# Side-chain swaps in a minibinder against a predicted transcriptional regulator

Target, a protein annotated as a predicted transcriptional regulator: MSQIDYSAIGERLRAYRIGRQLSANQIAKQLGISRAAVYRLERGIVVKLDTLDRLAHLLKVPINSLLGSETEYFDNALGYFERMHQLEAKSTKVVSYFDPFSYLLTSDQYFDYFLKMLEEARPQHFPAEAQVIQKKTLDILYRRKETFTKINFEINSIVSIRQIERFLHIGLVGRLDLPASTRMERALQARREVEHLICQIEQNPHFNIYLVDELLPNLTFQIFYQPTASYVAVSPYRLGELPNIHCGIASVTSSTEAVDMHKHMANELIARSVSGEEARQQILRLLAKL

Starting binder, 84 residues in three helices: SEDEKDAKKILKKMRKTLKEIEKLAKDFEKNPKSEQGKADALEIRELTMDLYEYSYILEDYKDAKKLIKKHRKVMKKVHKAANQ

The predicted pose of the binder on its target:
């Protein structure tokens, strides 16, 4: 690395702080600095090594993760989705797999569906602190969608027809033991989201679907192409049916080895996919069958 | 206090940022598919990220929350124009 990317350090700092639910005022008090200084740190404007070391300690991360020379680990969806938002905002191209497909490609109604699914998926033990974390996570998910008024970066989505079929049968539910009438309505909502996806295949010139006829892992991955680097994110968090934003470890890395391995895997999947009109027709045939 | 003084300075920047977004949004709505419209949309995105950064610094301030609500109303109009 010939130059330190101070902006990226600031972004990671903010994502780690948000994930720990530490306010700017709390950080300021702990470090003996002003709120304005915290703001400048998170923008990468003023960076001192002793300050970064104290921050790494406070945030319970290795200093090398903050500097960007090691993998970033997130034990919470809140910090992870803030990091995804930052990476999306600077990317020219994203190659990804989500089950069933990307949250960014869902309709304006999806957020309301997702709220219902999360209530249904609620753990039995769900204390007030966990409820606050969920609210903050939902706000970041809303901001992610709000930021991109039109997806004008290239979005290349690997999508499994088998997992679309499963999504259509299960419906937009957070648990399976719902009344039959509710499950019917949720299946209709899932159908509407697939219809929305089909419209985007035709109408959004930045969206490229790569439809495969095989089951894919339950983990998500994304490859972010930015002018200065590529990043890979891998996550167990689920924004589709039977969602999970409560448990799991996610990671982000710019390691050339990890990036190249994921690019190779993505290229293999793309090579055996169908795209464009053929993909659209296969999804339409699936919808006609149901 | 010194913290309140700092917060007021950041809030002023947040207000200026939202004002700029509002101006760009009006221009974008007139010609969303033009080359200038595409450039305006990218600038709105960049300023929106700045606005969110201010909101994270000012999470304990109700005035910042009000500015985020105003921003959401603006973005709904921008999204509607972008999809027509």
């Amino acid at each position: 690395m010939s130059q330190i990317d101070y902006s990226a350090i600031g972004e990671r700092l903010r994502a780690y702080r948000i994930g720990r639910q530490l306010s700017a005022n709390q950080i300021a008090k702990q470090l003996g600095i002003s709120r304005a200084a915290v703001y400048r740190l998170e923008r990468g404007i003023v960076v001192k090594l002793d300050t970064l070391d104290r921050l790494a300690h406070l945030l319970k991360v290795p200093i090398n993760s903050l500097l960007g020379s090691e993998t970033e680990y997130f034990d919470n969806a809140l910090g992870y989705f803030e990091r995804m938002h930052q990476l999306e905002a600077k990317s020219t191209k994203v190659v990804s797999y989500f089950d069933p497909f990307s949250y960014l490609l869902t309709s304006d109604q999806y957020f309301d569906y997702f709220l219902k699914m999360l209530e249904e998926a609620r753990p039995q033990h769900f204390p007030a602190e966990a409820q606050v974390i969920q609210k903050k996570t939902l706000d970041i998910l809303y901001r992610r969608k709000e930021t991109f008024t039109k997806i004008n970066f290239e979005i290349n989505s690997i999508v499994s027809i088998r997992q679309i079929e499963r999504f259509l049968h299960i419906g937009l539910v957070g648990r399976l033991d719902l009344p039959a009438s509710t499950r019917m309505e949720r299946a209709l909502q899932a159908r509407r989201e697939v219809e929305h996806l089909i419209c985007q295949i035709e109408q959004n010139p930045h969206f490229n679907i790569y439809l495969v006829d095989e089951l894919l892992p339950n983990l998500t991955f994304q490859i972010f192409y930015q002018p200065t680097a590529s990043y890979v994110a891998v996550s167990p968090y689920r924004l589709g049916e039977l969602p999970n934003i409560h448990c799991g470890i996610a990671s982000v890395t710019s390691s050339t080895e990890a990036v190249d391995m994921h690019k190779h895997m993505a290229n293999e999947l793309i090579a055996r996919s169908v795209s464009g009109e053929e993909a659209r027709q296969q999804i339409l045939r699936l919808l006609a069958k149901l | 206090s010194e913290d309140e003084k700092d917060a007021k300075k950041i809030l002023k920047k947040m207000r200026k940022t939202l004002k700029e977004i509002e101006k760009l949004a009006k221009d974008f709505e007139k010609n969303p598919k033009s080359e200038q419209g595409k450039a305006d949309a990218l600038e709105i995105r960049e300023l929106t990220m700045d606005l969110y950064e201010y909101s994270y610094i000012l999470e304990d301030y109700k005035d910042a929350k009000k500015l985020i609500k105003k921003h959401r109303k603006v973005m709904k109009k921008v999204h509607k124009a972008a999809n027509q």

Binder helix 2 lies across the middle of the site, meeting target Arg14, Tyr39, Arg43, Glu82, His85 and Arg143. Helix 1 covers one flank, around target Arg35 and Ala36. Helix 3 covers the other, where the target presents the acids Asp139 and Glu146 and a loop carrying Thr149.

All structures and changes in binding here are computed predictions, not measurements. Each round makes its swaps in the parent, the best design up to that point.

## Round 1: Glu29Lys and Asp50Glu

Think of Glu29Lys with Asp50Glu as a large downgrade to predicted binding. In the parent, Glu29 on helix 1 has no lasting contact with the target, while Asp50 on helix 2 forms a salt bridge with target Arg43. Glutamate keeps that negative charge but carries it one carbon farther out. The variant cannot be placed reliably on the target, so neither swap can be singled out, and the parent stays.

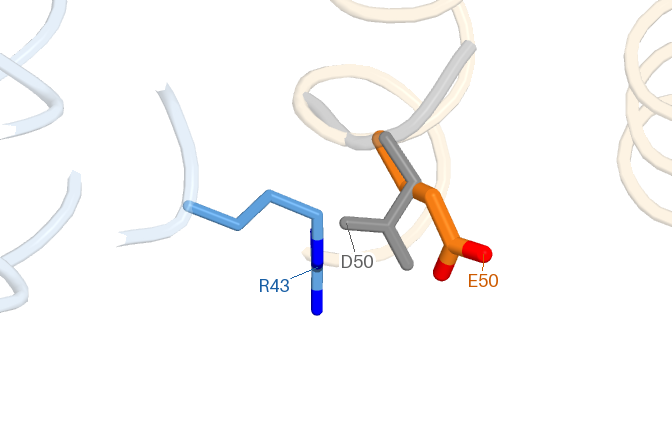
Asp50Glu beside target Arg43, with the old side chain in gray, the new one in orange and the target in blue. The close-ups each come from a single predicted structure, whose polar contacts are dashed; the text follows the consensus of the predictions, so the two can differ.

## Round 2: Tyr52Phe and Glu53Asp

Once Tyr52Phe and Glu53Asp are in place, the binder is predicted to hold the target far more loosely. On the parent's helix 2, Tyr52 rests against target His85 and Arg143 and hydrogen-bonds to Glu146, while binder Glu53 bridges to target Arg14 and Arg43. Phenylalanine lacks the hydroxyl and aspartate has less reach, so either could weaken these polar links, though no dependable model confirms it.

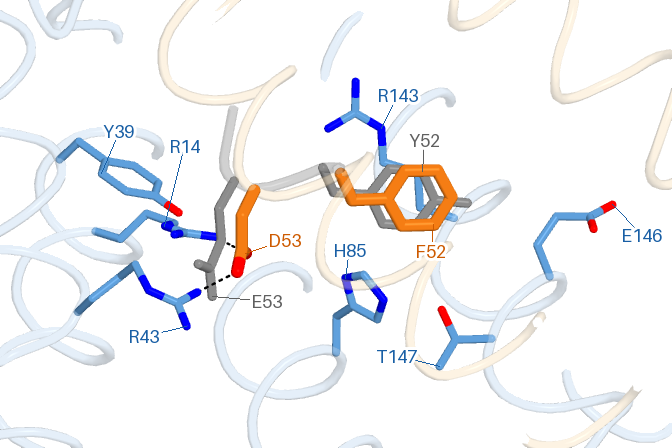
Tyr52Phe and Glu53Asp among target Arg14, Arg43, His85, Arg143 and Glu146.

## Round 3: Asp6Gln and Ala82His

Asp6Gln and Ala82His are evaluated together, and the predicted effect on binding is strongly unfavorable. The parent's Asp6, on helix 1, hydrogen-bonds to the backbone of target Ala36. Its Ala82, near the end of helix 3, only grazes target Thr149. Both replacements are larger, and glutamine also drops a charge. Crowding or a lost bond is plausible, but the new contacts are unresolved.

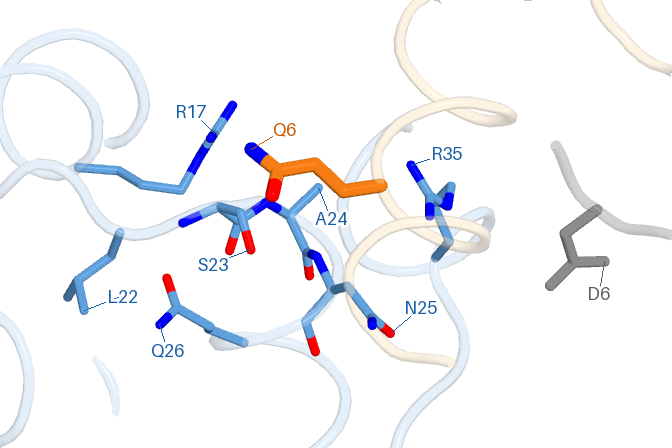
Asp6Gln overlaid on the parent's pose, with target residues including Arg17, Ala24, Asn25 and Arg35.

## Round 4: Glu53Asp and Arg72Lys

Following Glu53Asp and Arg72Lys, the complex is predicted to be much less stable, with no clear binding geometry. Binder Glu53 is again shortened opposite target Arg14 and Arg43. On helix 3, the parent's Arg72 pairs with target Asp139 and Glu146 and lies against Tyr142, an arrangement suited to its broad, flat guanidinium group. Both swaps conserve charge, which suggests that reach or shape matters at one or both positions.

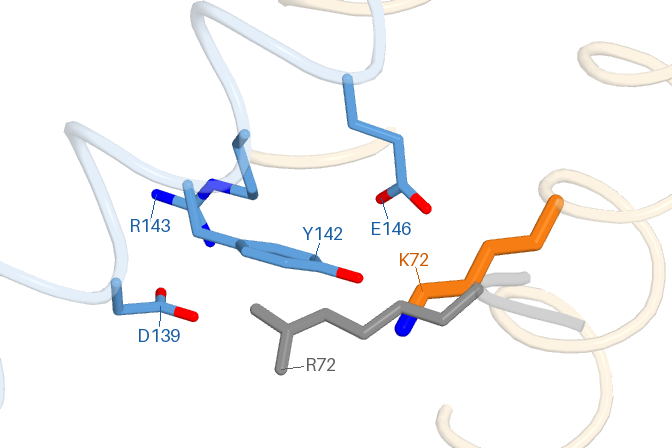
Arg72Lys with target Asp139, Tyr142, Arg143 and Glu146.

## Round 5: Ile57Tyr and His79Arg

Carrying Ile57Tyr and His79Arg, the binder is expected to interact far more weakly than the parent. Binder Ile57, on helix 2, nestles among target Ala24, Arg35 and Tyr39. Binder His79, on helix 3, hydrogen-bonds to the backbone of target Glu146. Tyrosine may overfill the first niche, or arginine may overshoot the second. The variant's placement is too uncertain to tell.

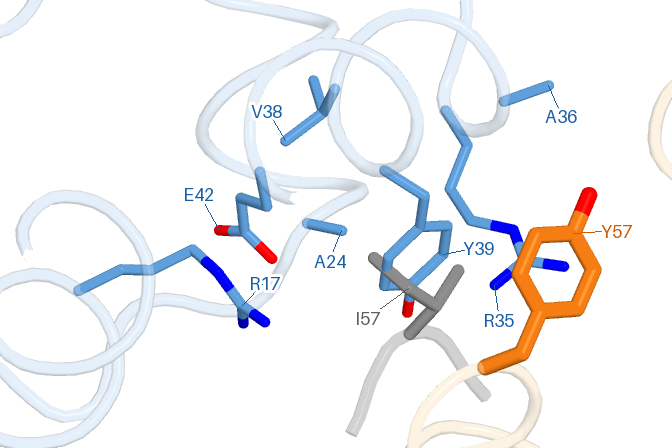
Ile57Tyr among target Ala24, Arg35, Val38, Tyr39 and their neighbors.

## Round 6: Asp27Glu and Tyr54Phe

Think of Asp27Glu with Tyr54Phe as an upgrade to predicted binding. Binder position 27, on helix 1, makes no consistent target contact in either form. On helix 2, Phe54 leans on target Tyr39 as the tyrosine does in the parent, so the hydroxyl appears dispensable. These unchanged contacts do not explain the gain or assign it to either swap. Both enter the new parent.

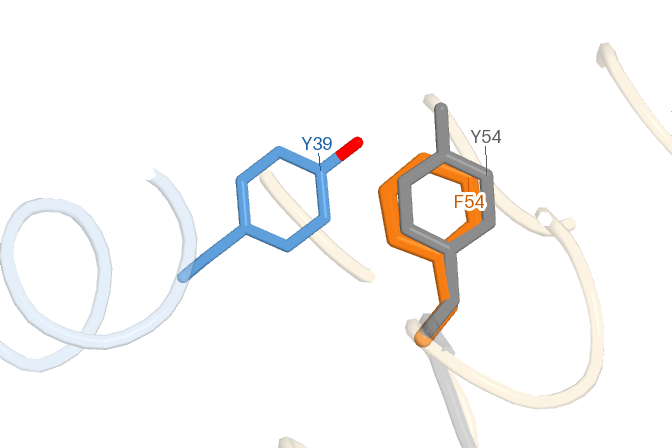
Tyr54Phe beside target Tyr39.

## Round 7: Asp50Glu and Ile68Val

Once Asp50Glu and Ile68Val are introduced, the binder is predicted to bind much more loosely. The first lengthens the acid that pairs with target Arg43. The second trims a methyl group from a helix 3 residue that only brushes target Arg143. Asp50Glu also features in round 1, hinting that it fits poorly among its present neighbors, but there is no trustworthy structure to check. The parent stays.

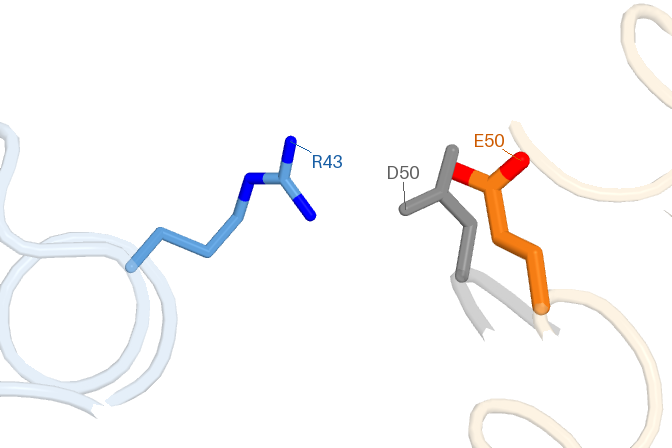
Asp50Glu overlaid on the parent's pose, with target Arg43.

## Round 8: Met49His and Arg72Tyr

For Met49His with Arg72Tyr, the computed call on binding is strongly unfavorable. The parent's Met49, on helix 2, fits its flexible, nonpolar chain against target His85, Ala89 and Thr147, whereas histidine is stiffer and more polar. Tyrosine at binder position 72 cannot reproduce the salt bridges to target Asp139 and Glu146. Either change could explain why the variant finds no convincing fit.

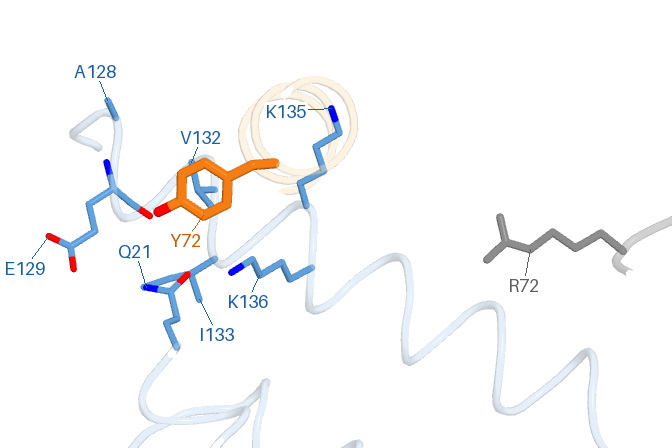
Arg72Tyr overlaid on the parent's pose, with target residues including Glu129, Val132, Lys135 and Lys136.

## Round 9: Glu53Ser and Tyr56Phe

Following Glu53Ser and Tyr56Phe, the modelled complex is far less stable and its arrangement is uncertain. Serine removes the charge that binder Glu53 offers target Arg14 and Arg43. A turn along helix 2, the parent's Tyr56 sits against target Ile18 and hydrogen-bonds to Glu82 and Arg143. Phenylalanine keeps the ring without the hydroxyl, so the pair probably strips polar links from the center of the site.

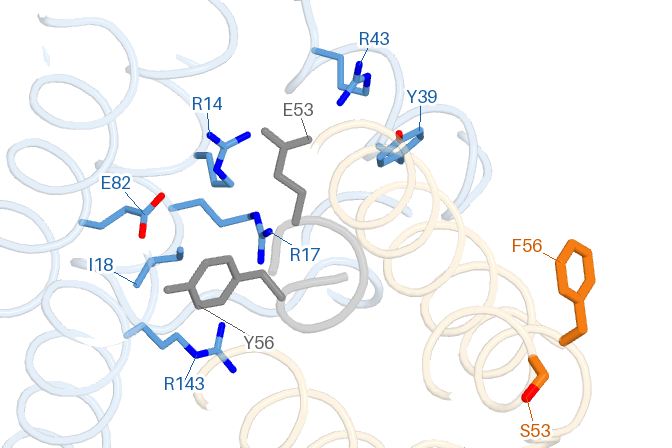
Glu53Ser and Tyr56Phe overlaid on the parent's pose, with target Arg14, Ile18, Arg43, Glu82 and Arg143.

## Round 10: Leu42Asp and Phe54Trp

Carrying Leu42Asp and Phe54Trp, the binder forms a much weaker predicted interaction than the parent. On the parent's helix 2, Leu42 touches target Asn152 and Phe54 meets target Tyr39. Aspartate puts a charge in place of nonpolar surface and is a poorer helix former, while tryptophan may be too bulky. With the new contacts unresolved, both explanations remain open.

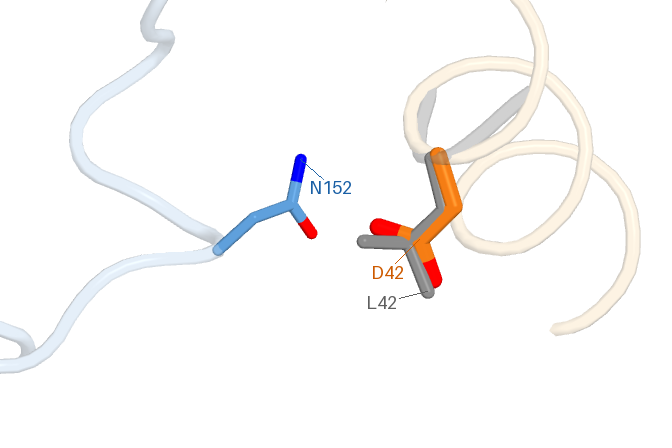
Leu42Asp overlaid on the parent's pose, with target Asn152.

## Round 11: Ile10Leu and Asp50Glu

Think of Ile10Leu with Asp50Glu as a step up in predicted binding. On helix 1, the parent's Ile10 contacts target Arg35 and Ala36, whereas Leu10 contacts Arg35 and Tyr39. Binder Glu50 gives up the salt bridge and only skims target Tyr39 and Arg43. Elsewhere, binder Asp6 gains a hydrogen bond to target Ser34, while binder Ala7 and Arg45 lose their packing against target Arg35 and Phe148, respectively.

Asp50Glu accompanies large losses in rounds 1 and 7, so its effect seems to depend on context. Leucine branches farther from the backbone and may let helix 1 settle differently, although it is not tested alone. Both swaps are carried forward.

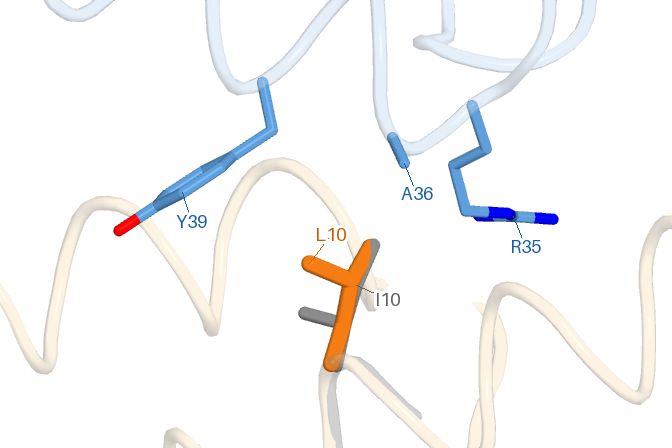
Ile10Leu with target Arg35, Ala36 and Tyr39.

## Round 12: Glu29Lys and Ile68Val

Once Glu29Lys and Ile68Val are made, the binder is expected to grip the target far more loosely, with no well-defined placement. The parent's Glu29 has no regular target partner, and its Ile68 scarcely reaches target Arg143. One swap reverses a charge and the other shrinks a nonpolar side chain, but these sparse contacts do not account for so large a drop. The parent stays.

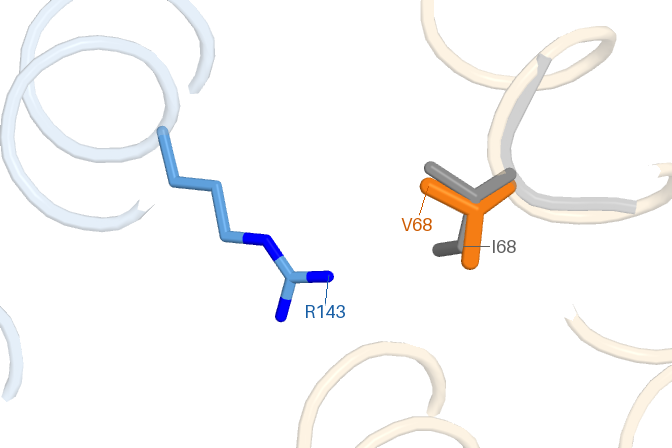
Ile68Val overlaid on the parent's pose, with target Arg143.

## Round 13: Glu29Lys and Leu42Ala

Glu29Lys and Leu42Ala are assessed together, and the predicted effect on binding is roughly neutral. Binder Lys29, like the glutamate, has no stable target contact, and Ala42 loses leucine's faint touch on target Asn152. Binder His79 gains packing against target Glu146 as binder Phe28 leaves target Ile151. Lys29 thus appears tolerable here, and Leu42 not essential. The parent is retained.

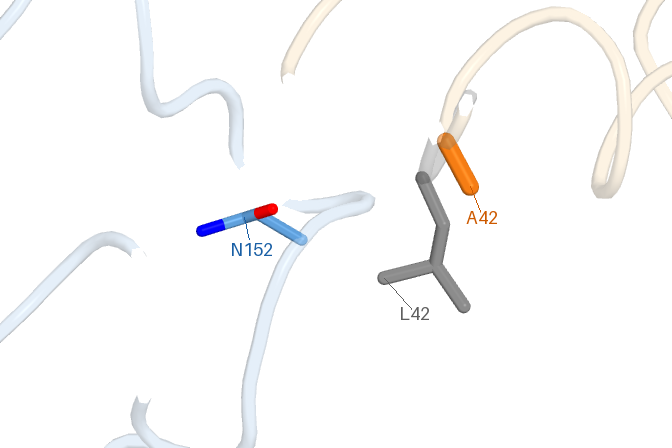
Leu42Ala beside target Asn152.

## Round 14: Tyr61Asp and Arg72Phe

Following Tyr61Asp and Arg72Phe, the computed stability of the complex falls sharply. The parent's Tyr61, in the loop after helix 2, makes only glancing contact with target Arg35. Its Arg72 pairs with target Asp139 and lies against Tyr142. Phenylalanine might preserve that packing but cannot supply the charge. Losing the salt bridge is a plausible cause, though no reliable structure rules out the loop swap.

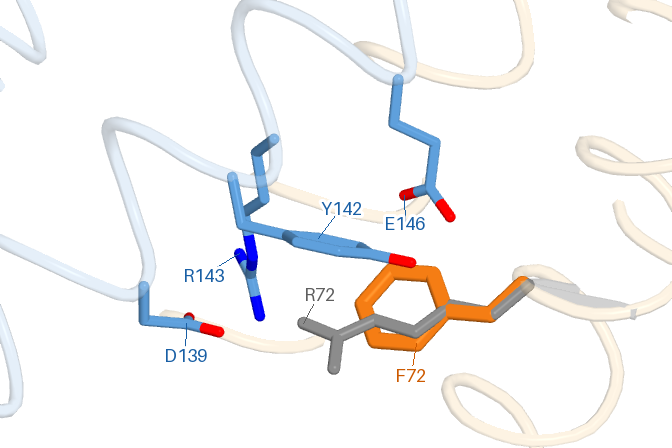
Arg72Phe overlaid on the parent's pose, with target Asp139, Tyr142, Arg143 and Glu146.

## Round 15: Asp6Gln and Leu42His

Carrying Asp6Gln and Leu42His, the binder is predicted to engage the target much more weakly than the parent does. The parent's Asp6 hydrogen-bonds to target Ser34 and sits against Ala36, while its Leu42 just brushes target Asn152. The new contacts cannot be read with confidence. Together with round 3, this suggests that position 6 prefers a short acid, though histidine may bring its own penalty.

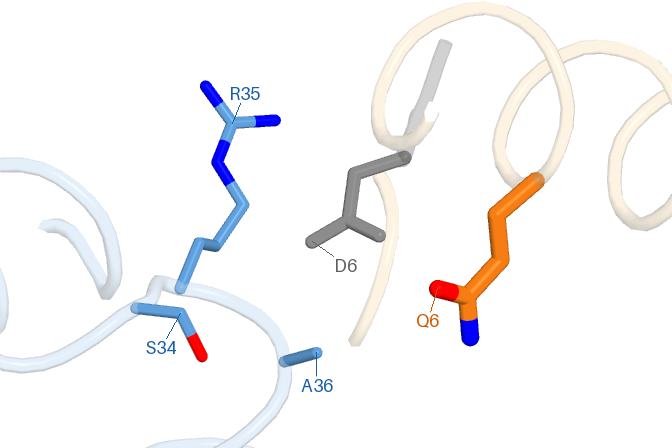
Asp6Gln with target Ser34, Arg35 and Ala36.

## Round 16: Arg45Glu and Glu59Tyr

Think of Arg45Glu with Glu59Tyr as a steep downgrade to modelled binding. On helix 2, the parent's Arg45 lies along target Ala89 and Thr147. Its loop residue Glu59 hardly meets target Ser23 and Lys136. Glutamate may be too short to replace arginine's packing, but both swaps also alter charge, and the variant yields no firm structure to separate these effects.

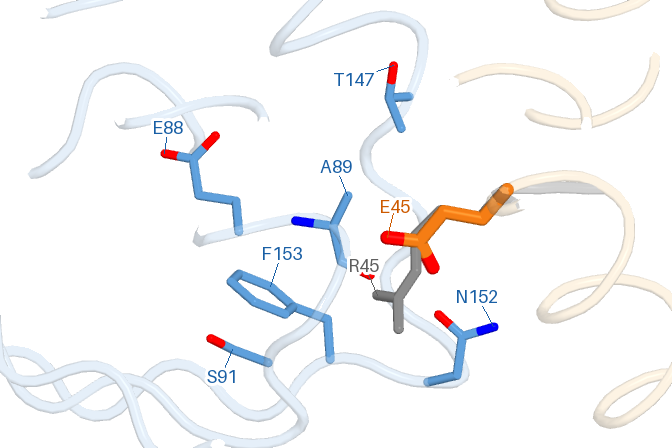
Arg45Glu overlaid on the parent's pose, with target residues including Glu88, Ala89, Thr147 and Asn152.

## Round 17: Glu46Arg and Ile68Val

Once Glu46Arg and Ile68Val are in place, the binder is predicted to bind more tightly. Binder position 46, on helix 2, has no persistent target contact before or after, and Val68 grazes target Arg143 as isoleucine does. Elsewhere, binder Arg45 gains a hydrogen bond to the backbone of target Asn152, and binder His79 gains packing against target Glu146.

The benefit therefore looks indirect. Ile68Val also appears in the losses of rounds 7 and 12, so its partner swap may matter, but Glu46Arg is never tested alone. Both are kept.

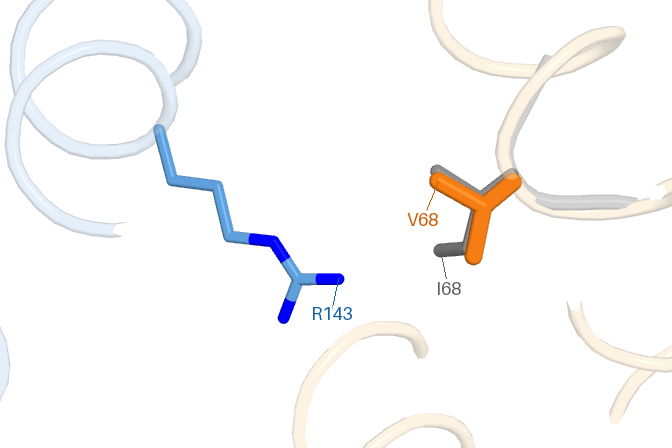
Ile68Val beside target Arg143.

## The resulting design

The best design overall comes from round 17: SEDEKDAKKLLKKMRKTLKEIEKLAKEFEKNPKSEQGKADALEIRRLTMELYEFSYILEDYKDAKKLVKKHRKVMKKVHKAANQ

It carries Ile10Leu, Asp27Glu, Glu46Arg, Asp50Glu, Tyr54Phe and Ile68Val. Its interface is modelled with confidence, and its predicted binding is far better than that of the starting binder.

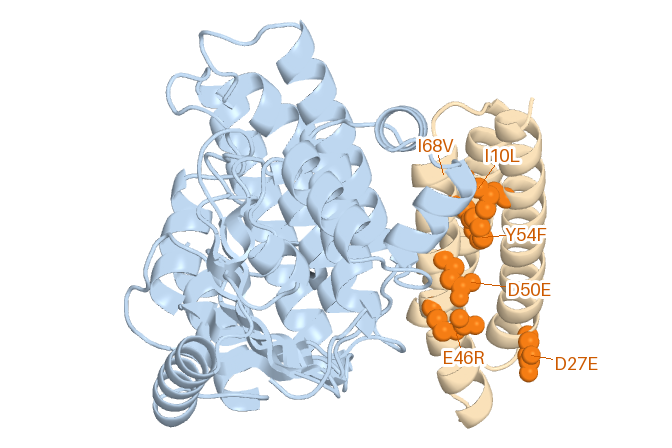
The whole final complex, with the target in pale blue, the binder in pale orange and the side chains that differ from the start as orange spheres.

## What this target wants from a binder

The predictions favor charged side chains with the right reach. Binder Glu53 pairs with target Arg14 and Arg43, binder Arg72 with target Asp139 and Glu146, and binder Asp3 and Asp60, which are never varied, with target Arg35. They also favor keeping the hydrogen-bonding groups of binder Asp6, Tyr52, Tyr56 and His79, and the long Arg45 beside target Asn152.

For packing, the favored side chains are nonpolar and moderate in size: binder Leu10, Phe54 and Ile57 around target Tyr39, and binder Met49 against target His85, Ala89 and Thr147.

The predictions argue against shortening binder Glu53, replacing Arg72 or Asp6, removing the hydroxyls at positions 52 and 56, or putting larger aromatics at 54 and 57. All of this rests on paired swaps, so blame at any one position is provisional. Asp50Glu and Ile68Val each appear in both gains and large losses, so even a conservative swap is best judged together with the changes that accompany it.